# Interface mutations in a nanobody designed against thioredoxin

The starting design is a 119-residue nanobody (VHH) directed against thioredoxin, and modeling gives it no well-defined position on that target. All structures and outcomes described here are computed predictions, not laboratory measurements.

Target sequence: MKQIHAYEELQSFLQNNEKALVYVMTTGCSVCHADYPKVKAIVTDVNIPSVYLLADEVPEAAGQLSLFSSPVVILFNHEKEYHRQARIIDFDMLKLRISQLLQEY

Starting design: QLQLVESGGGLVQAGGSLRLSCTASGRRYLNGWFRQGPGKEREFVALIVVKDGKIFYADSVKGRFTISRDNAKNTLYLQMNSLKSEDTAVYYCAASAAFSGLWEDSGYWGKGTRVTVSS

Predicted complex (target, then binder):
């Protein structure tokens, strides 16, 4: 997964990818780092465009996306939020929601 | 023992102005304003980045709202000009945990101050 370092970089990514996943971490979040390989495995398996960011390093994204905690996983459809999970990620639900998202043409 | 107290809300006509204040007991750095309108989720309004003091606004308030901070008083302000009916909401100030830039869902929110904008 590619790392985003600025909010305008995230905006460009969402503009260029109709179906997308964004994974949000913070630097000191051990749960975020433990969940990262699980998210990475899912996005690789289903081949969905995806990026991650460290919210403490990209504070504009933290505000604009209303990031109150971490980890957060967000699915986007045409730049609009489609699905979100925070703190405790249900990976079976995430797989299901990605499958649904990819069938929304 | 963190307490966040918002004040300055009230009823105002469209086009009017209000200045919100937020104070905190304790050592938390107050740096953000959020709001929750009727039947809506809490949404971002403005923030001051802890590390470098950069300021960001939601697109809906840019040019109308100004966030500022008095570090000596540990007080955060929101000057709201050219108010619109869609600005009607309960306004919350927030403190980020340490230098993370995140706002926790609980424990760091005040009770809010209500702003009602009439047409």
């Amino acid at each position: 997964m590619k790392q985003i370092h600025a909010y305008e970089e995230l905006q460009s990514f969402l503009q260029n990818n109709e179906k997308a996943l964004v994974y949000v971490m913070t630097t000191g979040c051990s749960v975020c780092h433990a969940d990262y390989p699980k998210v990475k495995a899912i996005v690789t398996d289903v081949n969905i465009p995806s990026v991650y960011l460290l919210a403490d390093e990209v504070p504009e994204a933290a505000g604009q996306l209303s990031l109150f905690s971490s980890p957060v996983v967000i699915l986007f459809n045409h730049e609009k939020e489609y699905h979100r999970q925070a703190r405790i990620i249900d990976f079976d639900m995430l797989k299901l929601r990605i499958s649904q998202l990819l069938q929304e043409y | 023992q963190l307490q966040l107290v918002e004040s300055g809300g009230g009823l105002v006509q469209a086009g009017g102005s209000l200045r919100l204040s937020c104070t905190a007991s304790g050592r938390r750095y107050l740096n953000g304003w959020f709001r929750q309108g009727p039947g809506k989720e809490r949404e971002f309004v403005a923030l001051i980045v802890v590390k470098d003091g950069k300021i960001f606004y939601a697109d809906s308030v840019k040019g109308r709202f100004t966030i500022s901070r008095d570090n000596a008083k540990n007080t955060l302000y929101l000057q709201m000009n050219s108010l619109k009916s869609e600005d009607t909401a309960v306004y919350y100030c927030a403190a980020s945990a340490a230098f993370s830039g995140l706002w926790e869902d609980s424990g760091y929110w005040g009770k809010g101050t209500r702003v009602t904008v009439s047409s």

Numbering runs sequentially along each chain rather than following an antibody scheme. All mutations are in the binder, whose variable loops are CDR1, CDR2 and CDR3. Each mutant is made from, and compared with, the baseline, meaning the best design so far.

## The CDR2 region and CDR3

The first mutant combines F56Y, which adds a hydroxyl to a ring flanking CDR2, with E104Y, which replaces a CDR3 acid with an aromatic residue. Neither original residue has assignable contacts. Modeling suggests that the binder loses affinity. The mutant also lacks a reliable pose, so contacts cannot explain the loss.

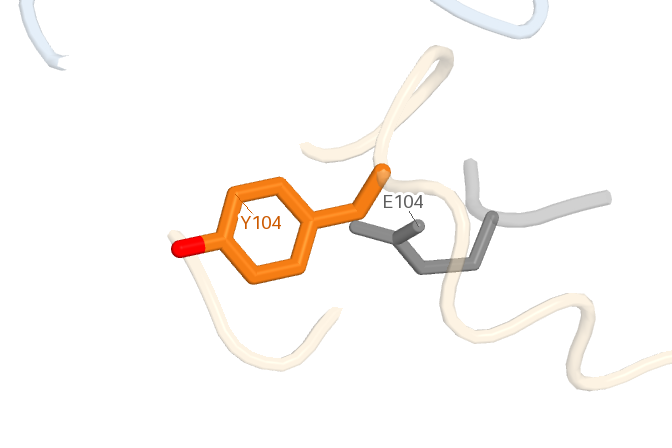
E104Y, with the old binder laid onto the new pose and no target residue near enough to draw; close-ups show old side chains in gray, new ones in orange and target residues in blue. Here and below, any dashes link polar atoms that lie close in one sampled model; the text goes by what most predictions agree on, which may be fewer bonds.

F56H alone exchanges the same phenyl ring for a smaller, more polar imidazole. Predicted affinity stands below that of the baseline. Placement remains uncertain, so a preference for a nonpolar ring here is only an inference.

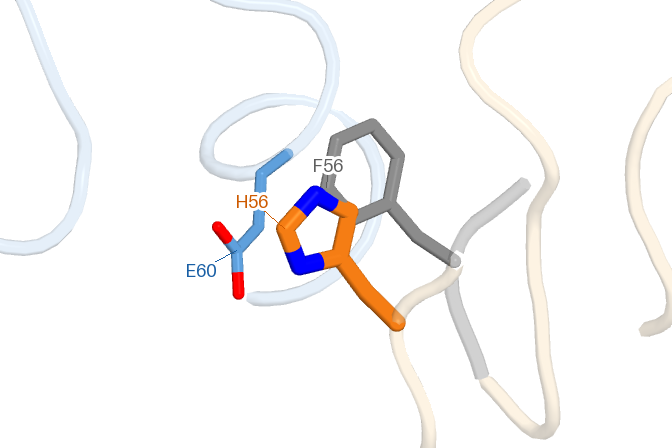
F56H, shown with target Glu60.

The next mutant enlarges a CDR2 side chain with V49W, while W103L removes an indole from CDR3 and D105Y replaces a nearby acid with a ring. The predicted consequence is weaker binding. No dependable pose emerges, and the effects cannot be separated.

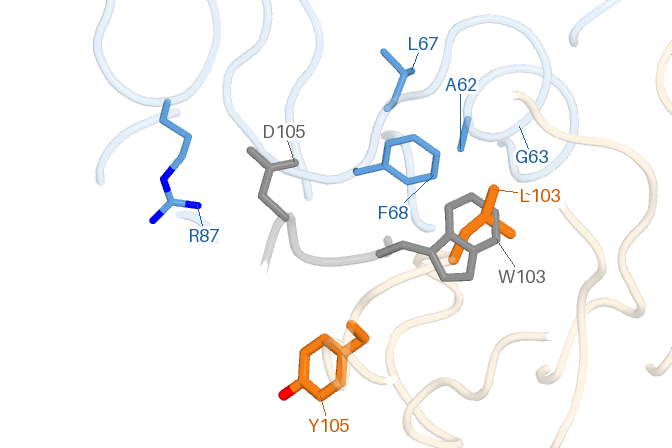
W103L and D105Y, shown with target Ala62, Gly63, Leu67, Phe68 and Arg87.

S100I and W103L put branched aliphatic side chains in place of a small hydroxyl group and the indole in CDR3. Modeling again suggests a loss of affinity, with no trustworthy interface from which to read a cause.

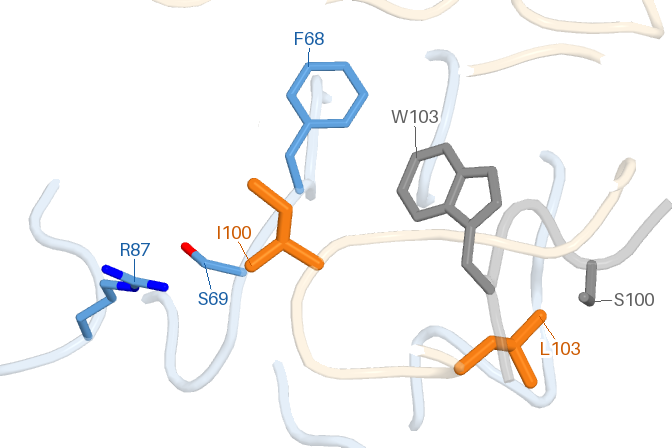
W103L and S100I with target Phe68, Ser69 and Arg87, the old binder laid onto the new pose.

L47S, which makes a hydrophobic position at the start of CDR2 small and polar, is paired with W103L. Computed affinity falls below that of the baseline. The binding geometry is still unresolved, and the starting design is retained.

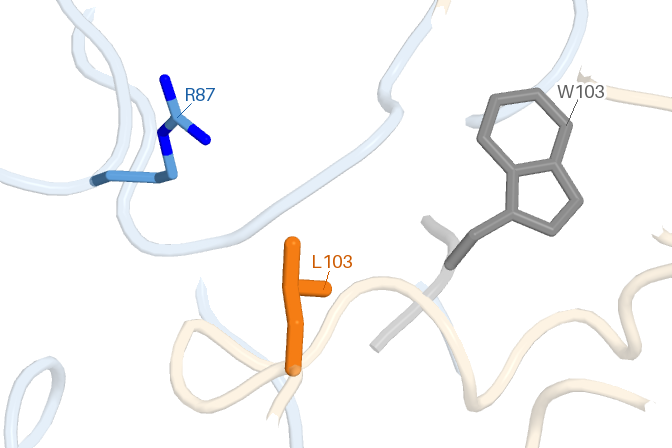
W103L with target Arg87, the old binder laid onto the new pose.

## The middle of CDR3

F99S replaces a bulky CDR3 ring, which has no assignable partner, with a small polar side chain. As a result, binding is predicted to improve, and the mutant becomes the baseline. The binder now adopts a defined pose, although Ser99 makes no persistent contact with the target. The benefit is therefore probably indirect: removing the ring may let the loop take a shape that presents its other residues to the target.

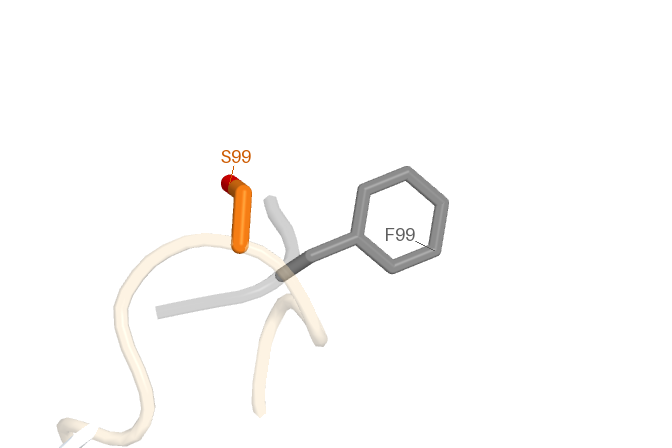
F99S, with no target residue near enough to draw.

A98S and E104Y come next. Binder Ala98 has no stable target contact, whereas Glu104 lies against target Phe68 and forms a salt bridge with target Arg87. Modeling suggests that the binder gains affinity, and both mutations are carried forward.

Tyr104 gives up the salt bridge but fits against target Thr26, Ala55, Asp56, Ala62, Phe68 and Ser69, and hydrogen-bonds to the backbone of that Asp56. Binder Trp103 gains a hydrogen bond to the backbone of target Leu67, while binder Leu102 moves from target Thr26 and Ser69 to target Pro59. A ring plausibly covers this mostly uncharged patch better than a carboxylate does. Ser98 still has no lasting partner, but it could contribute through loop shape.

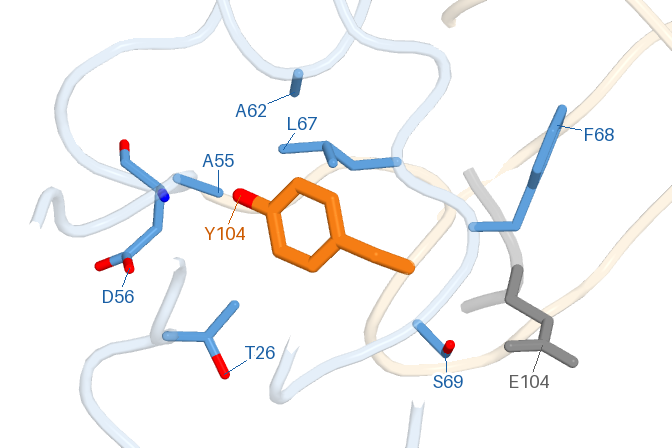
E104Y, shown with target Thr26, Ala55, Asp56, Ala62, Leu67, Phe68 and Ser69.

S100M lengthens a side chain that only grazes target Asp56, and Y104L replaces the broadly packed tyrosine. Predicted affinity stands above that of the baseline, so both are kept. Met100 likewise only grazes target Asp56. Leu104 lacks the tyrosine's hydrogen bond but contacts target Thr26, Ala55, Leu67, Phe68 and Ser69. Nearby, binder Leu102 reaches target Asp56, binder Asp105 meets target Thr26, and binder Trp103 trades target Phe68 for Ala62. The gain may reflect this repacking of the loop, and neither mutation can be credited alone.

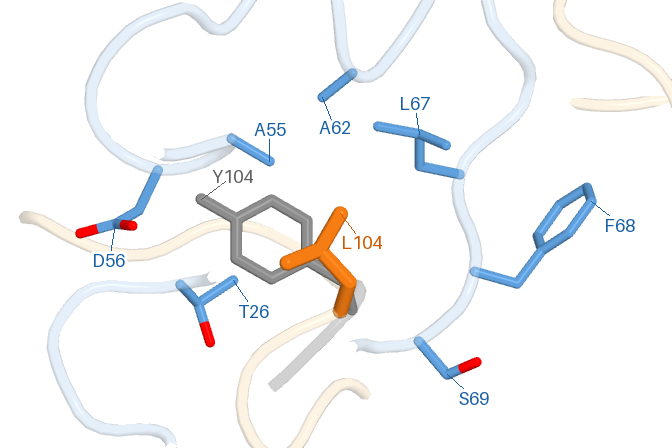
Y104L, shown with target Thr26, Ala55, Asp56, Ala62, Leu67, Phe68 and Ser69.

## The target's helical surface and adjoining loops

F56R puts a positive charge where the binder's ring rests on target Glu60. It is combined with D105Q, at a residue that touches and hydrogen-bonds to target Thr26. The predicted consequence is much weaker binding, and the defined pose is lost. Arginine might seem a natural partner for the target's glutamate, but any such attraction appears insufficient to replace the original contacts.

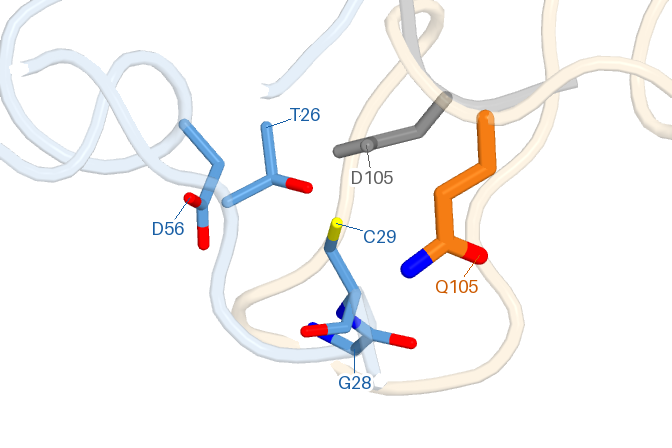
D105Q, shown with target Thr26, Gly28, Cys29 and Asp56.

L47M alters the leucine lying against target Pro59. Its partner, W103L, replaces a tryptophan that covers target Ala62 and Gly63 and hydrogen-bonds to the backbone of target Leu67. Modeling suggests a large loss of affinity, and the binder can no longer be placed reliably. Small alanine and glycine residues leave room for a broad ring, which leucine may fill poorly, although the more flexible Met47 could also contribute.

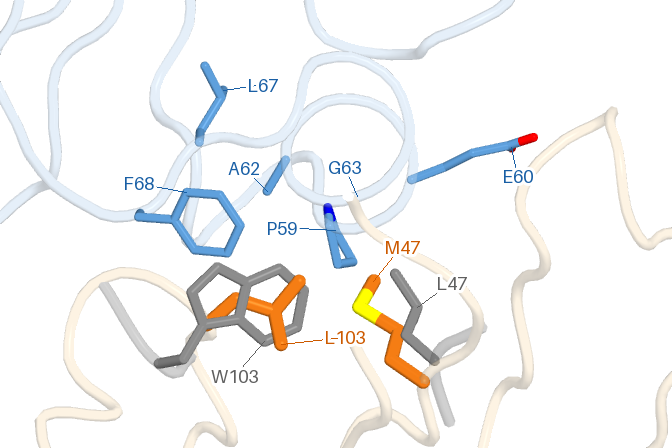
W103L and L47M, shown with target Pro59, Glu60, Ala62, Gly63, Leu67 and Phe68.

F56R and W103L together remove the ring on target Glu60 and the indole on target Ala62 and Gly63. Computed affinity stands far below that of the baseline, again without a settled pose. Loss of aromatic packing along the helix is a plausible cause, and the baseline is unchanged.

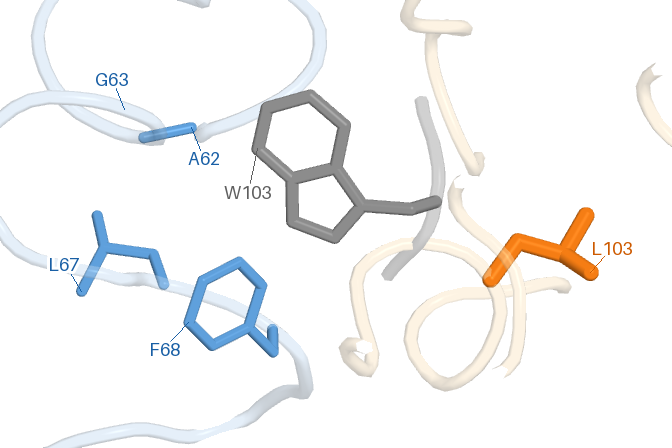
W103L, shown with target Ala62, Gly63, Leu67 and Phe68.

L104D introduces an acid where leucine contacts target Thr26, Ala55 and Leu67 through Ser69, while D105S shortens the residue bonded to target Thr26. Binding is predicted to worsen sharply. The binder shifts, leaving Asp104 just brushing target Phe68, and Ser105 just brushing target Phe68 and Ser69. Binder Arg42 leaves target Phe68, and hydrogen bonds from binder Phe44 to target Ser66 and from binder Trp103 to target Leu67 disappear. The cost of burying a charge in a largely nonpolar patch may drive the movement.

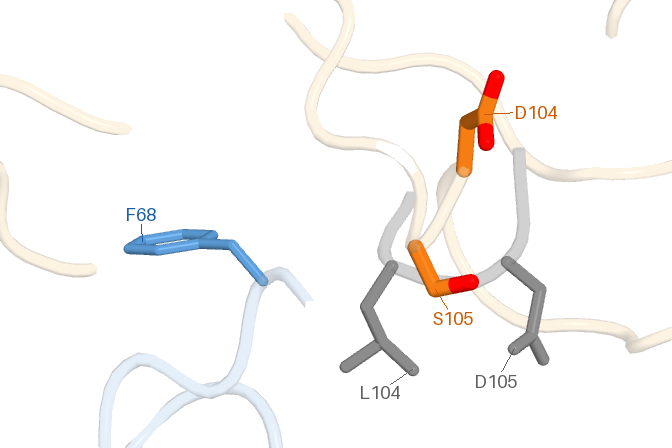
L104D and D105S with target Phe68, the old binder laid onto the new pose.

M100S restores serine at a position only marginally in contact with target Asp56, and D105N converts the acid bonded to target Thr26 into an amide. Modeling suggests a gain in affinity, and this mutant becomes the baseline. Ser100 has no persistent target contact, while Asn105 leaves target Thr26 to lie against target Asp56. Binder Trp103 regains target Phe68, and binder Leu104 loses target Ser69. Removing a negative charge near the target's aspartate may relieve repulsion, though that effect is not isolated.

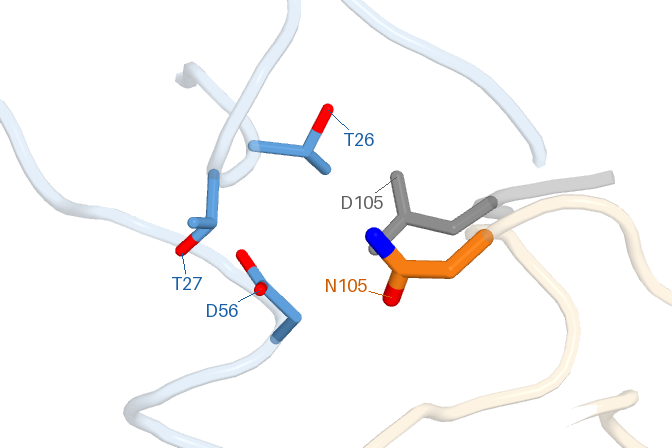
D105N, shown with target Thr26, Thr27 and Asp56.

## CDR3 and the neighboring binder loops

R28T in CDR1 and I55T in CDR2 change residues with no stable target contact. They accompany L104Y, where leucine sits against target Thr26, Ala55, Leu67 and Phe68. Predicted affinity stands above that of the baseline, and all three are carried forward.

The pose shifts, and Tyr104 now only skims target Phe68. Binder Tyr29 gains a hydrogen bond to the backbone of target Asp56, and binder Leu102 gains target Thr26 and Leu67. In exchange, binder Arg42, Phe44 and Leu47 lose their respective interactions with target Phe68, Ser66 and Pro59. The mutated residues' own contacts do not explain the gain. Because swaps in both directions between tyrosine and leucine accompany improvements, the preference at position 104 probably depends on the surrounding sequence and pose.

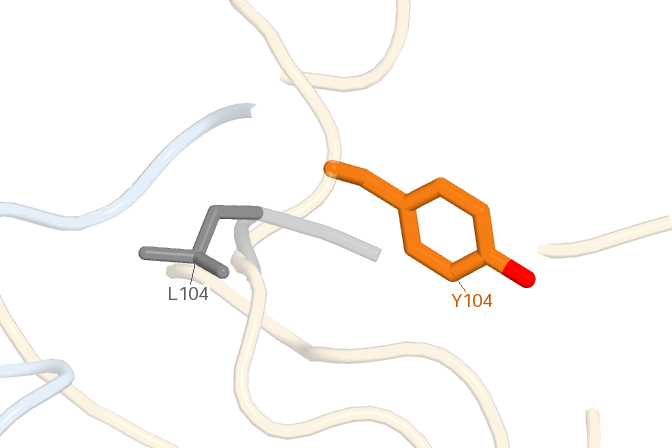
L104Y, with the old binder laid onto the new pose and no target residue near enough to draw.

L47G removes a side chain now resting on target Glu60. With it, W103I replaces a tryptophan that contacts target Ala62 and Phe68, hydrogen-bonds to the backbone of that alanine, and pairs main chain to main chain with target Leu67. The predicted consequence is far weaker binding, with no reliable pose. Both mutations reduce the surface available for packing, and isoleucine has no side-chain hydrogen-bond donor, so either may contribute.

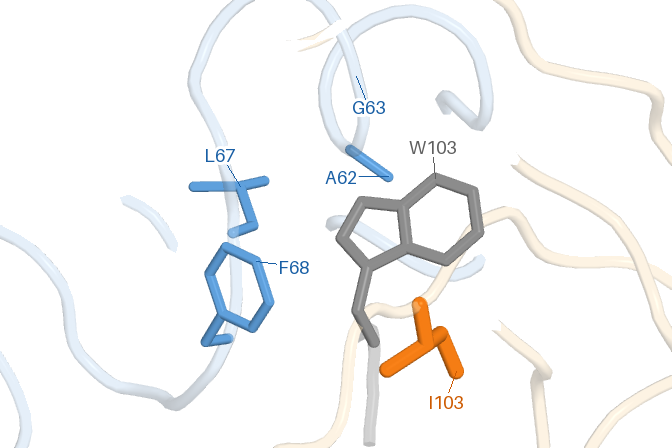
W103I with target Ala62, Gly63, Leu67 and Phe68, the mutant laid onto the earlier design's pose.

G101L adds bulk where glycine lightly touches target Ala55, Asp56, Ala62 and Leu67, while L102A trims a leucine seated against target Thr26, Leu67, Ser69 and Ser70. Modeling suggests a large loss of affinity. In the altered pose, Leu101 meets target Asp56 and Ala102 meets target Pro59, and binder Tyr29 and Trp103 lose their hydrogen bonds to the target backbone. Crowding at position 101, lost packing at position 102, or both may displace the loop.

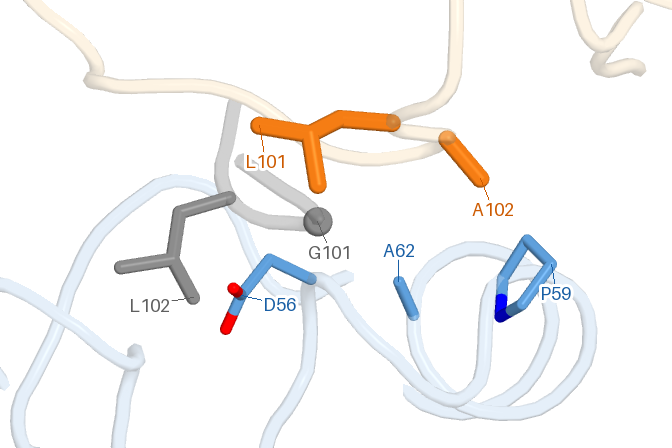
L102A and G101L with target Asp56, Pro59 and Ala62, the old binder laid onto the new pose.

F56Y, W103F and Y104K respectively change the ring on target Glu60, the tryptophan bonded to target Ala62 and Leu67, and the tyrosine skimming target Phe68. Computed affinity stands far below that of the baseline. Tyr56 and Lys104 keep their predecessors' contacts, and Phe103 still lies against target Ala62 and Phe68. However, the hydrogen bonds at position 103 disappear, as does that from binder Tyr29 to target Asp56. This suggests that aromatic packing alone is insufficient at position 103, although the other mutations may share responsibility.

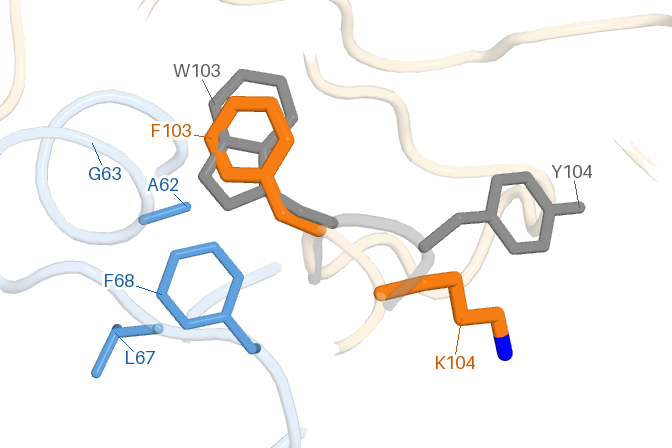
W103F and Y104K, shown with target Ala62, Gly63, Leu67 and Phe68.

## The interface as a whole

The best design is the baseline established by R28T, I55T and L104Y. Relative to the start, it carries R28T, I55T, A98S, F99S, E104Y and D105N. It is predicted to bind far better, through a confidently modeled interface.

Final design: QLQLVESGGGLVQAGGSLRLSCTASGRTYLNGWFRQGPGKEREFVALIVVKDGKTFYADSVKGRFTISRDNAKNTLYLQMNSLKSEDTAVYYCAASASSSGLWYNSGYWGKGTRVTVSS

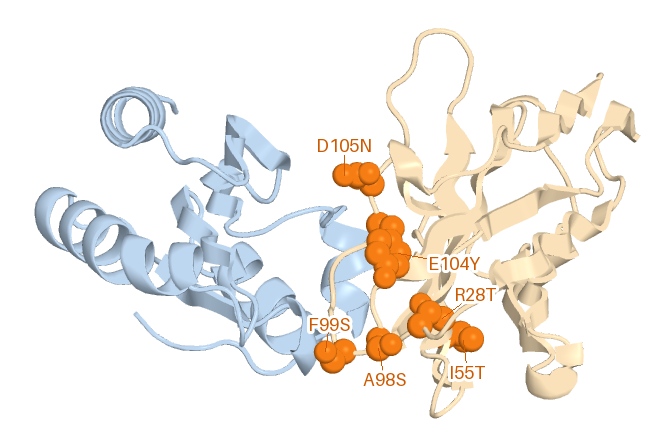
The final complex, with the target in pale blue, the binder in pale orange and side chains that differ from the start as orange spheres.

The predictions favor a binder that combines hydrophobic packing with hydrogen bonds to the target's backbone. In CDR3, they favor leucine at position 102 against target Thr26, Leu67, Ser69 and Ser70, and tryptophan at position 103 to cover target Ala62 and Phe68 while bonding to the main chain of target Ala62 and Leu67. Binder Tyr29 adds packing on target Asp56 and Pro59 and a bond to the former's backbone, while the rings of binder Phe34 and Trp109 meet target Phe68. Along the helix, nonpolar binder side chains supply the packing: Val49 on target Pro59, Leu47 and Phe56 on target Glu60, and Phe44 on target Gly63 and Gln64. The backbone of binder Tyr57 also bonds to that glutamine.

Around these contacts, the predictions favor serine over phenylalanine at binder position 99, glycine at 101, a sizable uncharged residue at 104 and asparagine at 105. They disfavor replacing Trp103 or Phe56, shrinking Leu47 or Leu102, and placing a charge at 104. Only F99S and F56H are tested alone, so the other preferences are inferred from combined mutations and modeled contacts.